User: The target is a nucleotidyltransferase substrate binding protein of the HI0074 family, from Negativicutes, or possibly one domain of it: MQKPLGAKKNREAHDSRLHGMTLEQWKILYRIFSRFQNELLWVKLFGSRARGDYKETSDVDLAIASKEDIRTPMQAALDESQLPYTFDLIDYTNQSNKKLQESIDREGIVLWKTNQEGSPIMAKEQITLKWEEYHKALGRLKIALQKEPDADGIYLDATIQRFEFTFELGWKLLKTILDFEGVEVASPRSAIREAWKMHLIRDAEKWLDMQQKRNLTAHTYNESTAKEIYGLIKNEYIGLLEALDQEMEGKEL

The starting design is a 63-residue minibinder: MERIEEAIKEVARIYREAHEALMNAFRSSKDEEDKDAIMEALERLDKAFKLIIFELKAALRRQ

The predicted pose of the binder on its target:
Amino acid sequence: MQKPLGAKKNREAHDSRLHGMTLEQWKILYRIFSRFQNELLWVKLFGSRARGDYKETSDVDLAIASKEDIRTPMQAALDESQLPYTFDLIDYTNQSNKKLQESIDREGIVLWKTNQEGSPIMAKEQITLKWEEYHKALGRLKIALQKEPDADGIYLDATIQRFEFTFELGWKLLKTILDFEGVEVASPRSAIREAWKMHLIRDAEKWLDMQQKRNLTAHTYNESTAKEIYGLIKNEYIGLLEALDQEMEGKEL
Amino acid sequence: MERIEEAIKEVARIYREAHEALMNAFRSSKDEEDKDAIMEALERLDKAFKLIIFELKAALRRQ
């Protein structure tokens, strides 16, 4: 016997806690933030969870800045969530306690920030959430690749659809990392270009080829093209997608 | 014989060929400014391809 428990352990390692909350709990929290995205300027985590000296029973201390006073409805949304935490939401915009403001400025971790065009700028915690979605999609693609294409083409089509989705999540993961570093990109090719310049990926040529093939399958799909691209996914592209996943495992997030 | 379907196939062929020509230039270049310019050209090629295919497919649905 080798180690059958490695696959289960890998999935659980990617579900690790950030500031004492699970990644599924973070997804719920970010959905609440998005309900207020038209008014929200930023959200910061502060207090013991930001410092790292929290207990399981510690409050989740959040500070917000907003265009309008949204503290009360946002606190209500947090309280009505399925999250097993007590949230203490502070309105930084109208806060007059300078000592509290200094503490938030000093130790606050940006969880959400809206640019001047009203779009969210990715926070560090969002990199981990995007990576977890990418990792899950990559796992599903690997499972599809374990089977040979069948005569009716169901597994061939499923593999290509999973590749397209995994690639989409991959370039959006790169975009999230780049945005955190202050580099804005709006397309897969620009994300690849900037990621290569930043040494997040090493094989720009193969990533650019992968982008072209994804465009071809999404827009001009036929059986002969599908078989060609399946071969490339199995023999070449899966290695590129795995290398990005491994790069993320080496990072402290 | 559907002319729009033939146009879609031709656009895909040209897209493959243009991509390969730009990638050949990318592989042989040692200049980072040239590589950046080639990547920008590839981005513009993608945008043109998607727009043209979208419009051709829309025209096909109207027939």
């Amino acid at each position: 016997m080798q180690k059958p428990l490695g696959a289960k352990k890998n999935r659980e390692a990617h579900d690790s806690r950030l500031h004492g909350m699970t990644l599924e709990q973070w997804k719920i929290l970010y959905r609440i933030f998005s309900r207020f995205q038209n008014e929200l300027l930023w959200v910061k985590l502060f207090g013991s969870r930001a410092r790292g000296d929290y207990k399981e029973t510690s409050d989740v201390d959040l500070a917000i800045a907003s265009k309008e006073d949204i503290r009360t409805p946002m606190q209500a949304a947090l309280d009505e969530s399925q999250l097993p935490y007590t949230f203490d939401l502070i309105d930084y915009t109208n806060q007059s306690n300078k000592k509290l403001q200094e503490s938030i400025d000093r130790e606050g971790i940006v969880l959400w920030k809206t640019n001047q065009e009203g779009s969210p700028i990715m926070a560090k915690e969002q990199i981990t959430l995007k990576w977890e979605e990418y990792h899950k999609a990559l796992g599903r693609l690997k499972i599809a690749l374990q089977k040979e294409p069948d005569a009716d083409g169901i597994y061939l089509d499923a593999t290509i659809q999973r590749f397209e989705f995994t690639f989409e999540l991959g370039w959006k993961l790169l975009k999230t990392i780049l945005d955190f570093e202050g580099v804005e990109v709006a397309s897969p090719r620009s994300a690849i270009r900037e990621a290569w310049k930043m040494h997040l990926i090493r094989d720009a040529e193969k990533w650019l080829d992968m982008q072209q093939k994804r465009n071809l399958t999404a827009h001009t799909y036929n059986e002969s093209t599908a078989k060609e691209i399946y071969g490339l996914i199995k023999n070449e592209y899966i290695g590129l997608l795995e290398a990005l996943d491994q790069e993320m495992e080496g990072k402290e997030l | 014989m559907e002319r729009i379907e033939e146009a879609i196939k031709e656009v895909a062929r040209i897209y493959r060929e243009a991509h390969e020509a730009l990638m050949n230039a990318f592989r042989s270049s040692k200049d980072e400014e040239d590589k950046d310019a080639i990547m920008e050209a590839l981005e513009r090629l993608d945008k043109a391809f998607k727009l043209i295919i979208f419009e051709l497919k829309a025209a096909l649905r109207r027939q």

Where do they meet?

Expert: Two binder helices lie against a mostly helical target surface that includes Arg189, Arg193, Leu208, Gln212, Asn215, Leu216 and His219. Residues numbered up to 63 here are the binder's, and higher numbers are the target's. All structures and changes in binding are predictions, not measurements. Each round is compared with the template, the best design so far.

User: Round one is R27K/K50I. The binder's Arg27 forms a salt bridge with the target's Glu205, and Lys50 rests against His219. What is the expected outcome?

Expert: Probably improved binding, and this becomes the template. Lys27 still touches Glu205, without the salt bridge, Ile50 meets His219, and Tyr15 gains a backbone hydrogen bond with Gln212. A nonpolar side chain may suit the histidine ring better than lysine does, though neither replacement is tested alone.

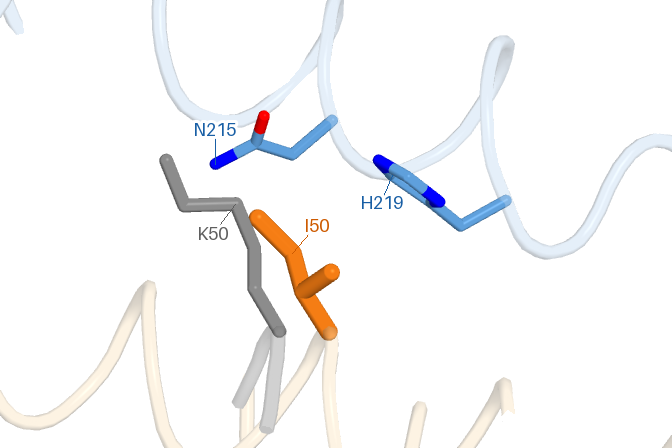
K50I near the target's Asn215 and His219, with the old side chain gray, the new one orange and target residues blue. Dashes in these pictures mark polar contacts in a single prediction; some don't hold up in repeat predictions, and the text doesn't count them.

User: Next is R3E/H19F. Arg3 has no steady target contact, and His19 now touches Gln212. Is this variant predicted to hold on as well as before?

Expert: Yes, just about as well, so the template stays. Glu3 makes no lasting contact either. Phe19 reaches Arg189, Leu208 and Asp209 as well as Gln212, so the ring fits, but its wider contact brings no clear gain here.

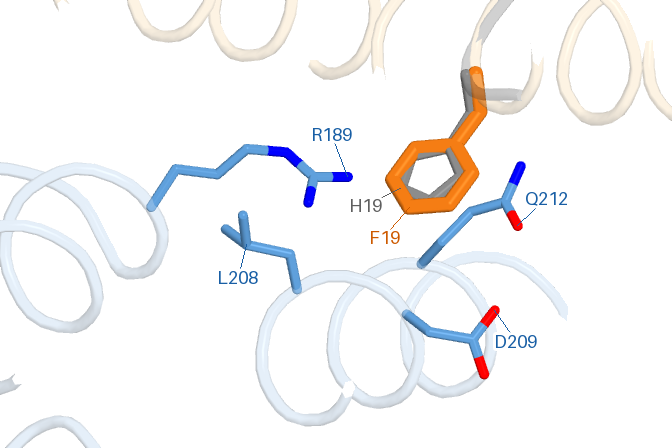
H19F with the target's Arg189, Leu208, Asp209 and Gln212.

User: In R16F/I53S, Arg16 lies against Leu216 and pairs with Glu228, close to the like-charged Lys213. Ile53 touches His219 and Thr220. What is the net effect?

Expert: A large predicted loss, with no reliable placement of the binder. Serine may be too small and polar to replace Ile53, or the rigid ring may fit poorly at 16.

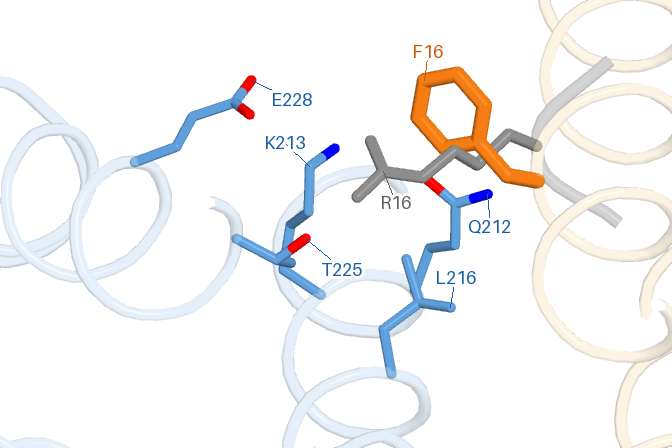
R16F with the target's Gln212, Lys213, Leu216, Thr225 and Glu228.

User: Would F26R/K35E be expected to bind less well? Phe26 sits against Glu205, and Lys35 against Arg193.

Expert: Yes, far less well, and the model finds no convincing arrangement. Both new charges look complementary to their neighbors, so charge matching does not explain this. Losing the nonpolar bulk of Phe26 is one possible cause.

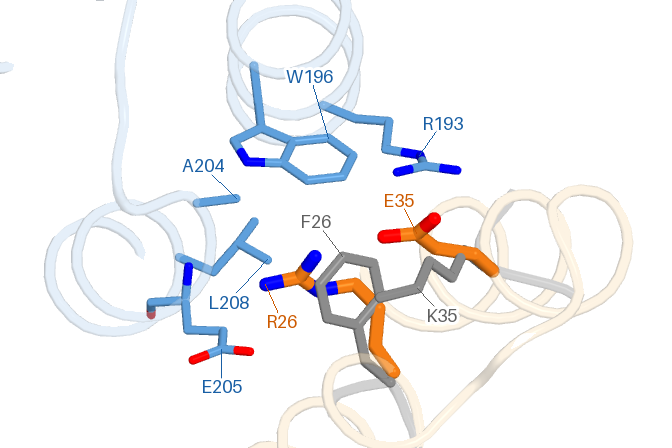
F26R/K35E laid onto the template's pose, with the target's Arg193, Trp196, Ala204, Glu205 and Leu208.

User: Y15L/R16K alters Arg16, beside Leu216 and Glu228, and Tyr15, which lies along Gln212, Asn215 and Leu216 and hydrogen-bonds to Gln212 and Asn215. What should we expect?

Expert: Probably much weaker binding, with no dependable pose. Lysine keeps the charge at 16, while leucine has neither tyrosine's ring nor its hydroxyl. That makes Y15L the likelier cause, although it is not isolated.

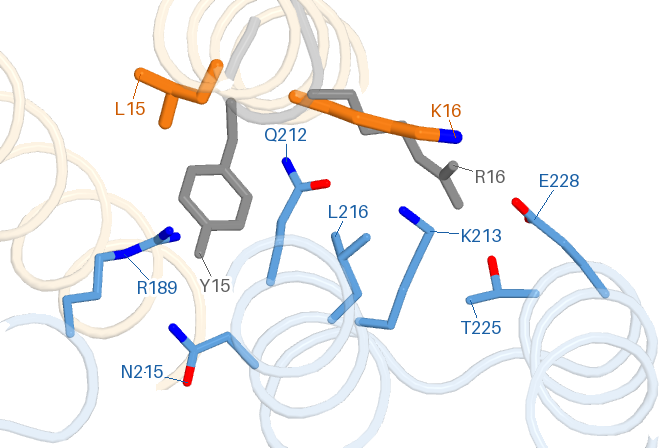
Y15L/R16K laid onto the template's pose, with the target's Arg189, Gln212, Lys213, Asn215, Leu216, Thr225 and Glu228.

User: Leu42 and Glu43 both touch Arg189, and Glu43 hydrogen-bonds to Ser187. Does L42W/E43W hold on as well in the prediction?

Expert: No, far less well. The binder moves to another surface, with Trp42 against Arg162 and Phe165, and Trp43 against Ala137 and Arg140. The space around Arg189 may not accommodate so much bulk.

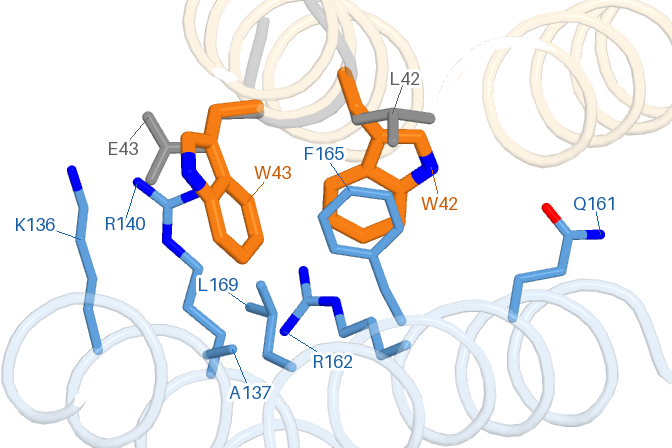
L42W/E43W with the old binder laid onto the new pose, near the target's Lys136, Arg140, Arg162 and Phe165.

User: Asp36 forms salt bridges with Arg193 and Lys197, near the like-charged Glu194. Asp46 pairs with Arg189 and hydrogen-bonds to Asn215. What is the net effect of D36W/D46Q?

Expert: A large loss in predicted binding, and the complex is too uncertain to read contacts from. Both replacements remove a negative charge facing basic target residues, which plausibly accounts for it.

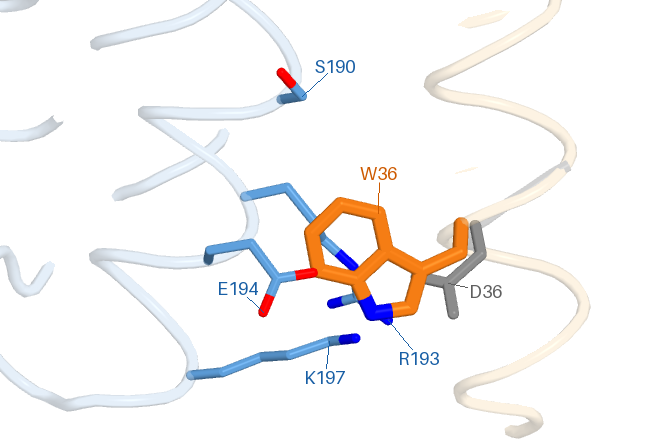
D36W laid onto the template's pose, with the target's Ser190, Arg193, Glu194 and Lys197.

User: In H19F/M39I, His19 touches Gln212, and Met39 lies among Arg189, Arg193 and Leu208. Would the variant bind less well?

Expert: No, it is predicted to bind better, and it becomes the template. Phe19 again spans Arg189, Leu208, Asp209 and Gln212, Ile39 keeps methionine's partners, and Phe26 now reaches Leu208. Nonpolar packing around Leu208 may be tighter. Since H19F brought no clear gain alongside R3E, Ile39 or the combination may be responsible.

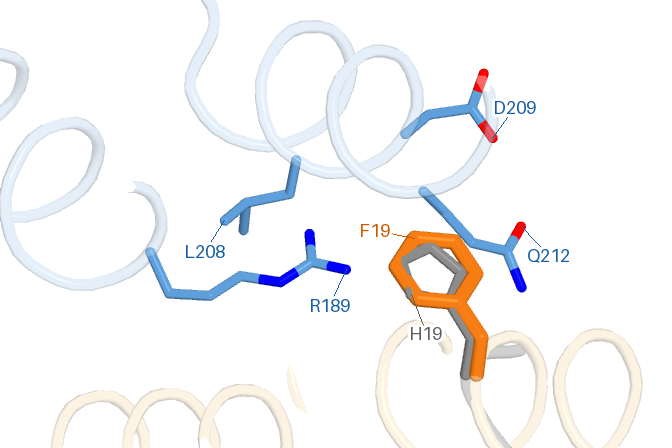
H19F among the target's Arg189, Leu208, Asp209 and Gln212.

User: I39V/E43Q changes Ile39, against Arg189, Arg193 and Leu208, and Glu43, which touches Arg189 and hydrogen-bonds to Ser187 and the Ser190 backbone. What is the expected outcome?

Expert: Probably greatly diminished binding. The binder relocates, putting Val39 against Glu133 and Phe165, and Gln43 against Arg140 and Phe165. Valine may underfill the original site, or glutamine may upset the hydrogen bonding. Even conservative replacements can be costly together.

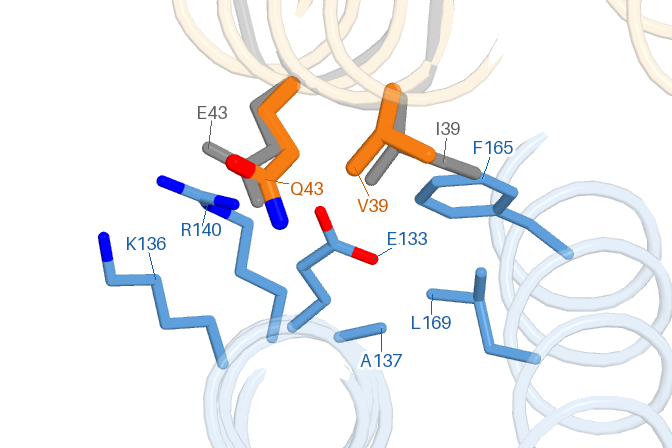
I39V/E43Q with the old binder laid onto the new pose, near the target's Glu133, Arg140 and Phe165.

User: Glu10 has no stable partner on the target, and Ala12 only grazes Leu216 and Thr220. Is E10L/A12E predicted to hold on as well?

Expert: Yes, about as well, and the template is kept. Leu10 also lacks a partner, while Glu12 touches Leu216 and hydrogen-bonds to Thr225. A bond at the edge of the site may do little more than replace one with water.

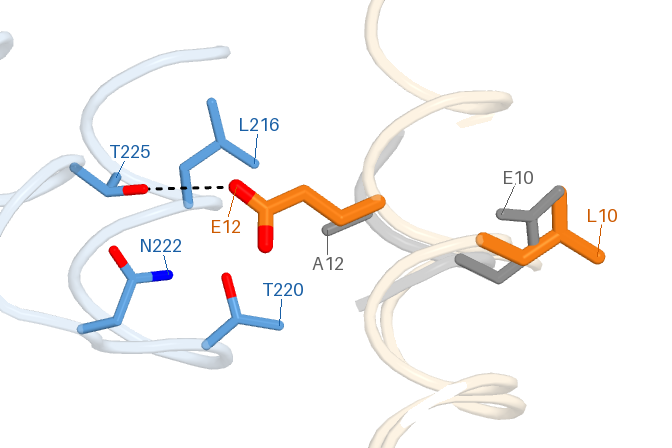
E10L/A12E with the target's Leu216, Thr220, Asn222 and Thr225.

User: What is the net effect of R16M/A18G? Arg16 still meets Leu216 and Glu228 near Lys213, and Ala18 has no steady target contact.

Expert: Essentially none is predicted, so nothing is carried forward. Met16 keeps the Leu216 contact, shedding both the salt bridge and the like charge near Lys213, and Gly18 stays out of contact. Asp46 gains a hydrogen bond to Gln211, while Tyr15 loses its backbone bond with Gln212. The charge at 16 appears dispensable.

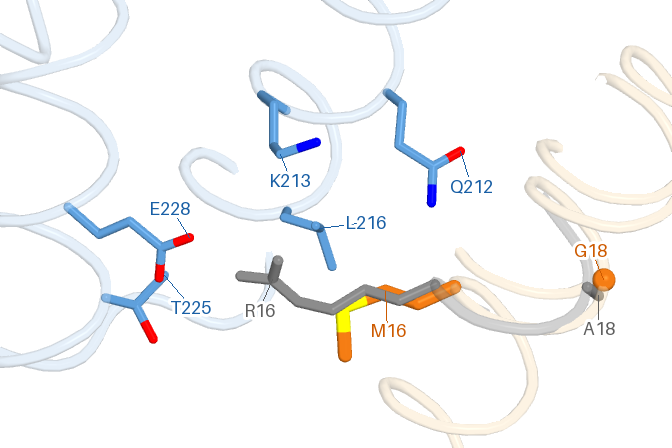
R16M/A18G with the target's Gln212, Lys213, Leu216, Thr225 and Glu228.

User: Ala12 brushes Leu216 and Thr220, and Glu43 engages Ser187, Arg189 and Ser190. Would A12Q/E43S be expected to bind less well?

Expert: No, about as well, leaving the template unchanged. Gln12 hydrogen-bonds to Thr220, and Ser43 preserves the Ser187 bond and the Arg189 contact. Ile39 reaches Ser190, and Tyr15 again loses its backbone bond. Position 43 apparently can do without a charge, at least alongside Gln12.

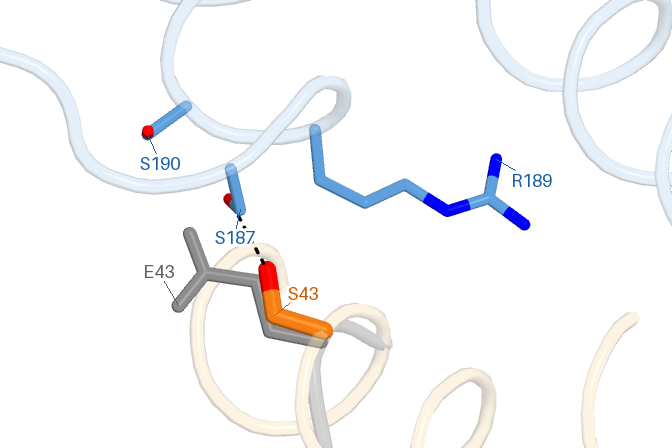
E43S with the target's Ser187, Arg189 and Ser190.

User: D46R/I50M replaces Asp46, the partner of Arg189 and Asn215, and Ile50, next to His219. What outcome is expected?

Expert: Probably far weaker binding, with no trustworthy pose. Arginine would put a positive charge beside Arg189 where a salt bridge had been. That seems a likelier cause than the milder replacement at 50.

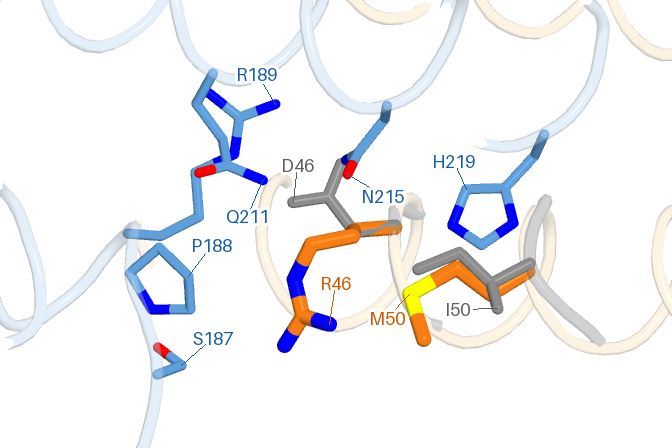
D46R/I50M laid onto the template's pose, with the target's Ser187, Arg189, Gln211, Asn215 and His219.

User: Tyr15 covers Gln212, Asn215 and Leu216, and Phe49 covers Asn215, His219 and Thr220. Does Y15N/F49E still hold on as well?

Expert: No, its predicted hold is much weaker. Asn15 only skims Gln212, and Glu49 hardly reaches His219. Arg16 loses Leu216 and Glu228, and Ile53 loses Thr220, though Asp46 gains a bond to Gln211. The two rings probably supply a broad surface that supports neighboring contacts too.

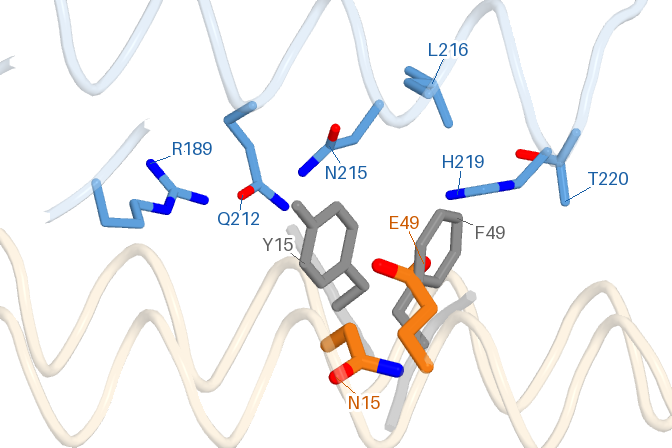
Y15N/F49E with the target's Arg189, Gln212, Asn215, Leu216, His219 and Thr220.

User: Glu20 sits near the like-charged Asp209, and Ile39 lies against Arg189, Arg193 and Leu208. What is the net effect of E20Y/I39E?

Expert: A large predicted loss, with no credible docking. Despite the nearby arginines, position 39 probably needs to be nonpolar, since a glutamate against Leu208 would be costly to strip of water. Tyr20 could also contribute.

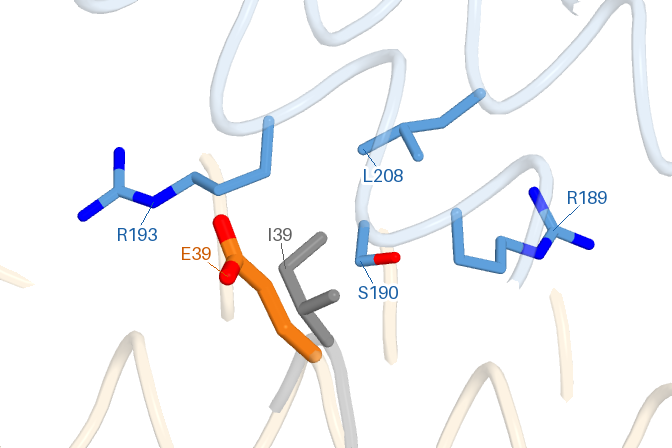
I39E laid onto the template's pose, with the target's Arg189, Ser190, Arg193 and Leu208.

User: Arg16 meets Leu216 and Glu228, and Phe19 touches Arg189, Leu208, Asp209 and Gln212. Would R16Q/F19H bind less well?

Expert: No, about as well in the prediction, and the template stands. Gln16 retains Leu216, His19 touches Gln212 and hydrogen-bonds to Arg189, and Tyr15 loses its backbone bond. Either ring seems workable at 19, which hints that Ile39 mattered in the earlier gain.

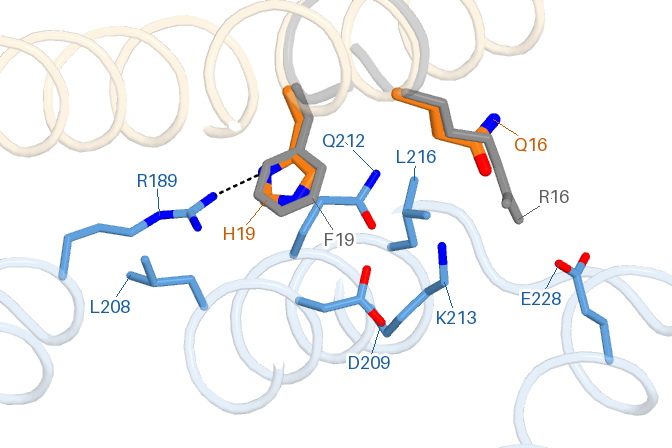
R16Q/F19H with the target's Arg189, Leu208, Gln212, Leu216 and Glu228.

User: L42V/E43D shortens Leu42, against Arg189, and Glu43, which contacts Ser187, Arg189 and Ser190. What is the expected outcome?

Expert: Probably much diminished binding, with no settled pose. Serine was tolerated at 43, so shortness alone is a poor explanation there. Valine may lose touch with Arg189, and both new residues favor helices less, but the cause is unresolved.

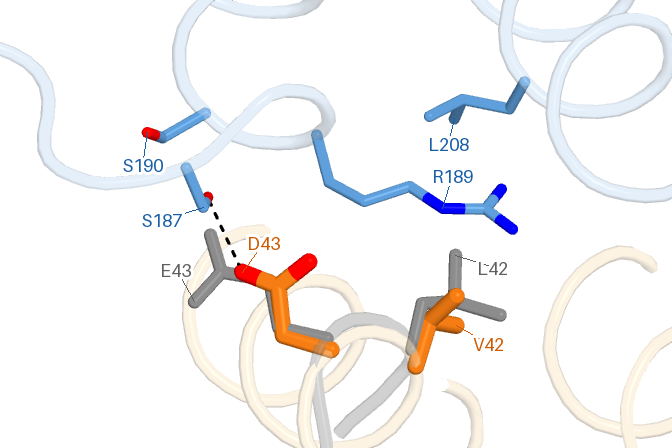
L42V/E43D with the target's Ser187, Arg189, Ser190 and Leu208.

User: Which design is best overall?

Expert: The one carrying H19F/R27K/M39I/K50I. It has a confidently modelled interface and is predicted to bind far better than the start: MERIEEAIKEVARIYREAFEALMNAFKSSKDEEDKDAIIEALERLDKAFILIIFELKAALRRQ

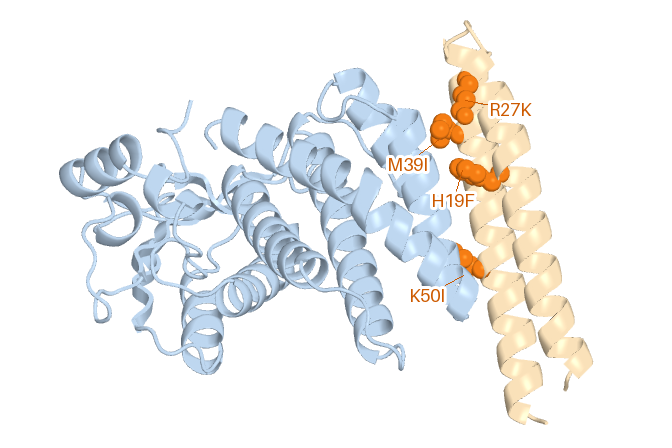
The final complex, with the target pale blue, the binder pale orange and side chains that differ from the start as orange spheres.

User: What does this target want from a binder?

Expert: Every round paired its replacements, so single positions are judged by inference. The predictions favor aromatic Tyr15 and Phe49 around Asn215, with Ile50 and Ile53 against His219. They favor nonpolar Met23, Phe26 and Ile39 around Leu208, and Leu42 against Arg189. Acidic side chains suit the basic patch, with Asp46 facing Arg189 and Asp36 facing Arg193 and Lys197.

Other positions look more flexible. Position 12 accepts alanine, glutamate or glutamine, 16 accepts arginine, methionine or glutamine, and 19 accepts phenylalanine or histidine. Position 43 works with glutamate or serine bonded to Ser187.

The predictions disfavor variants that remove the rings at 15, 26 or 49, lose the acids at 36 or 46, shrink 39, 42 or 53, put a charge at 39, or crowd Arg189 with tryptophans.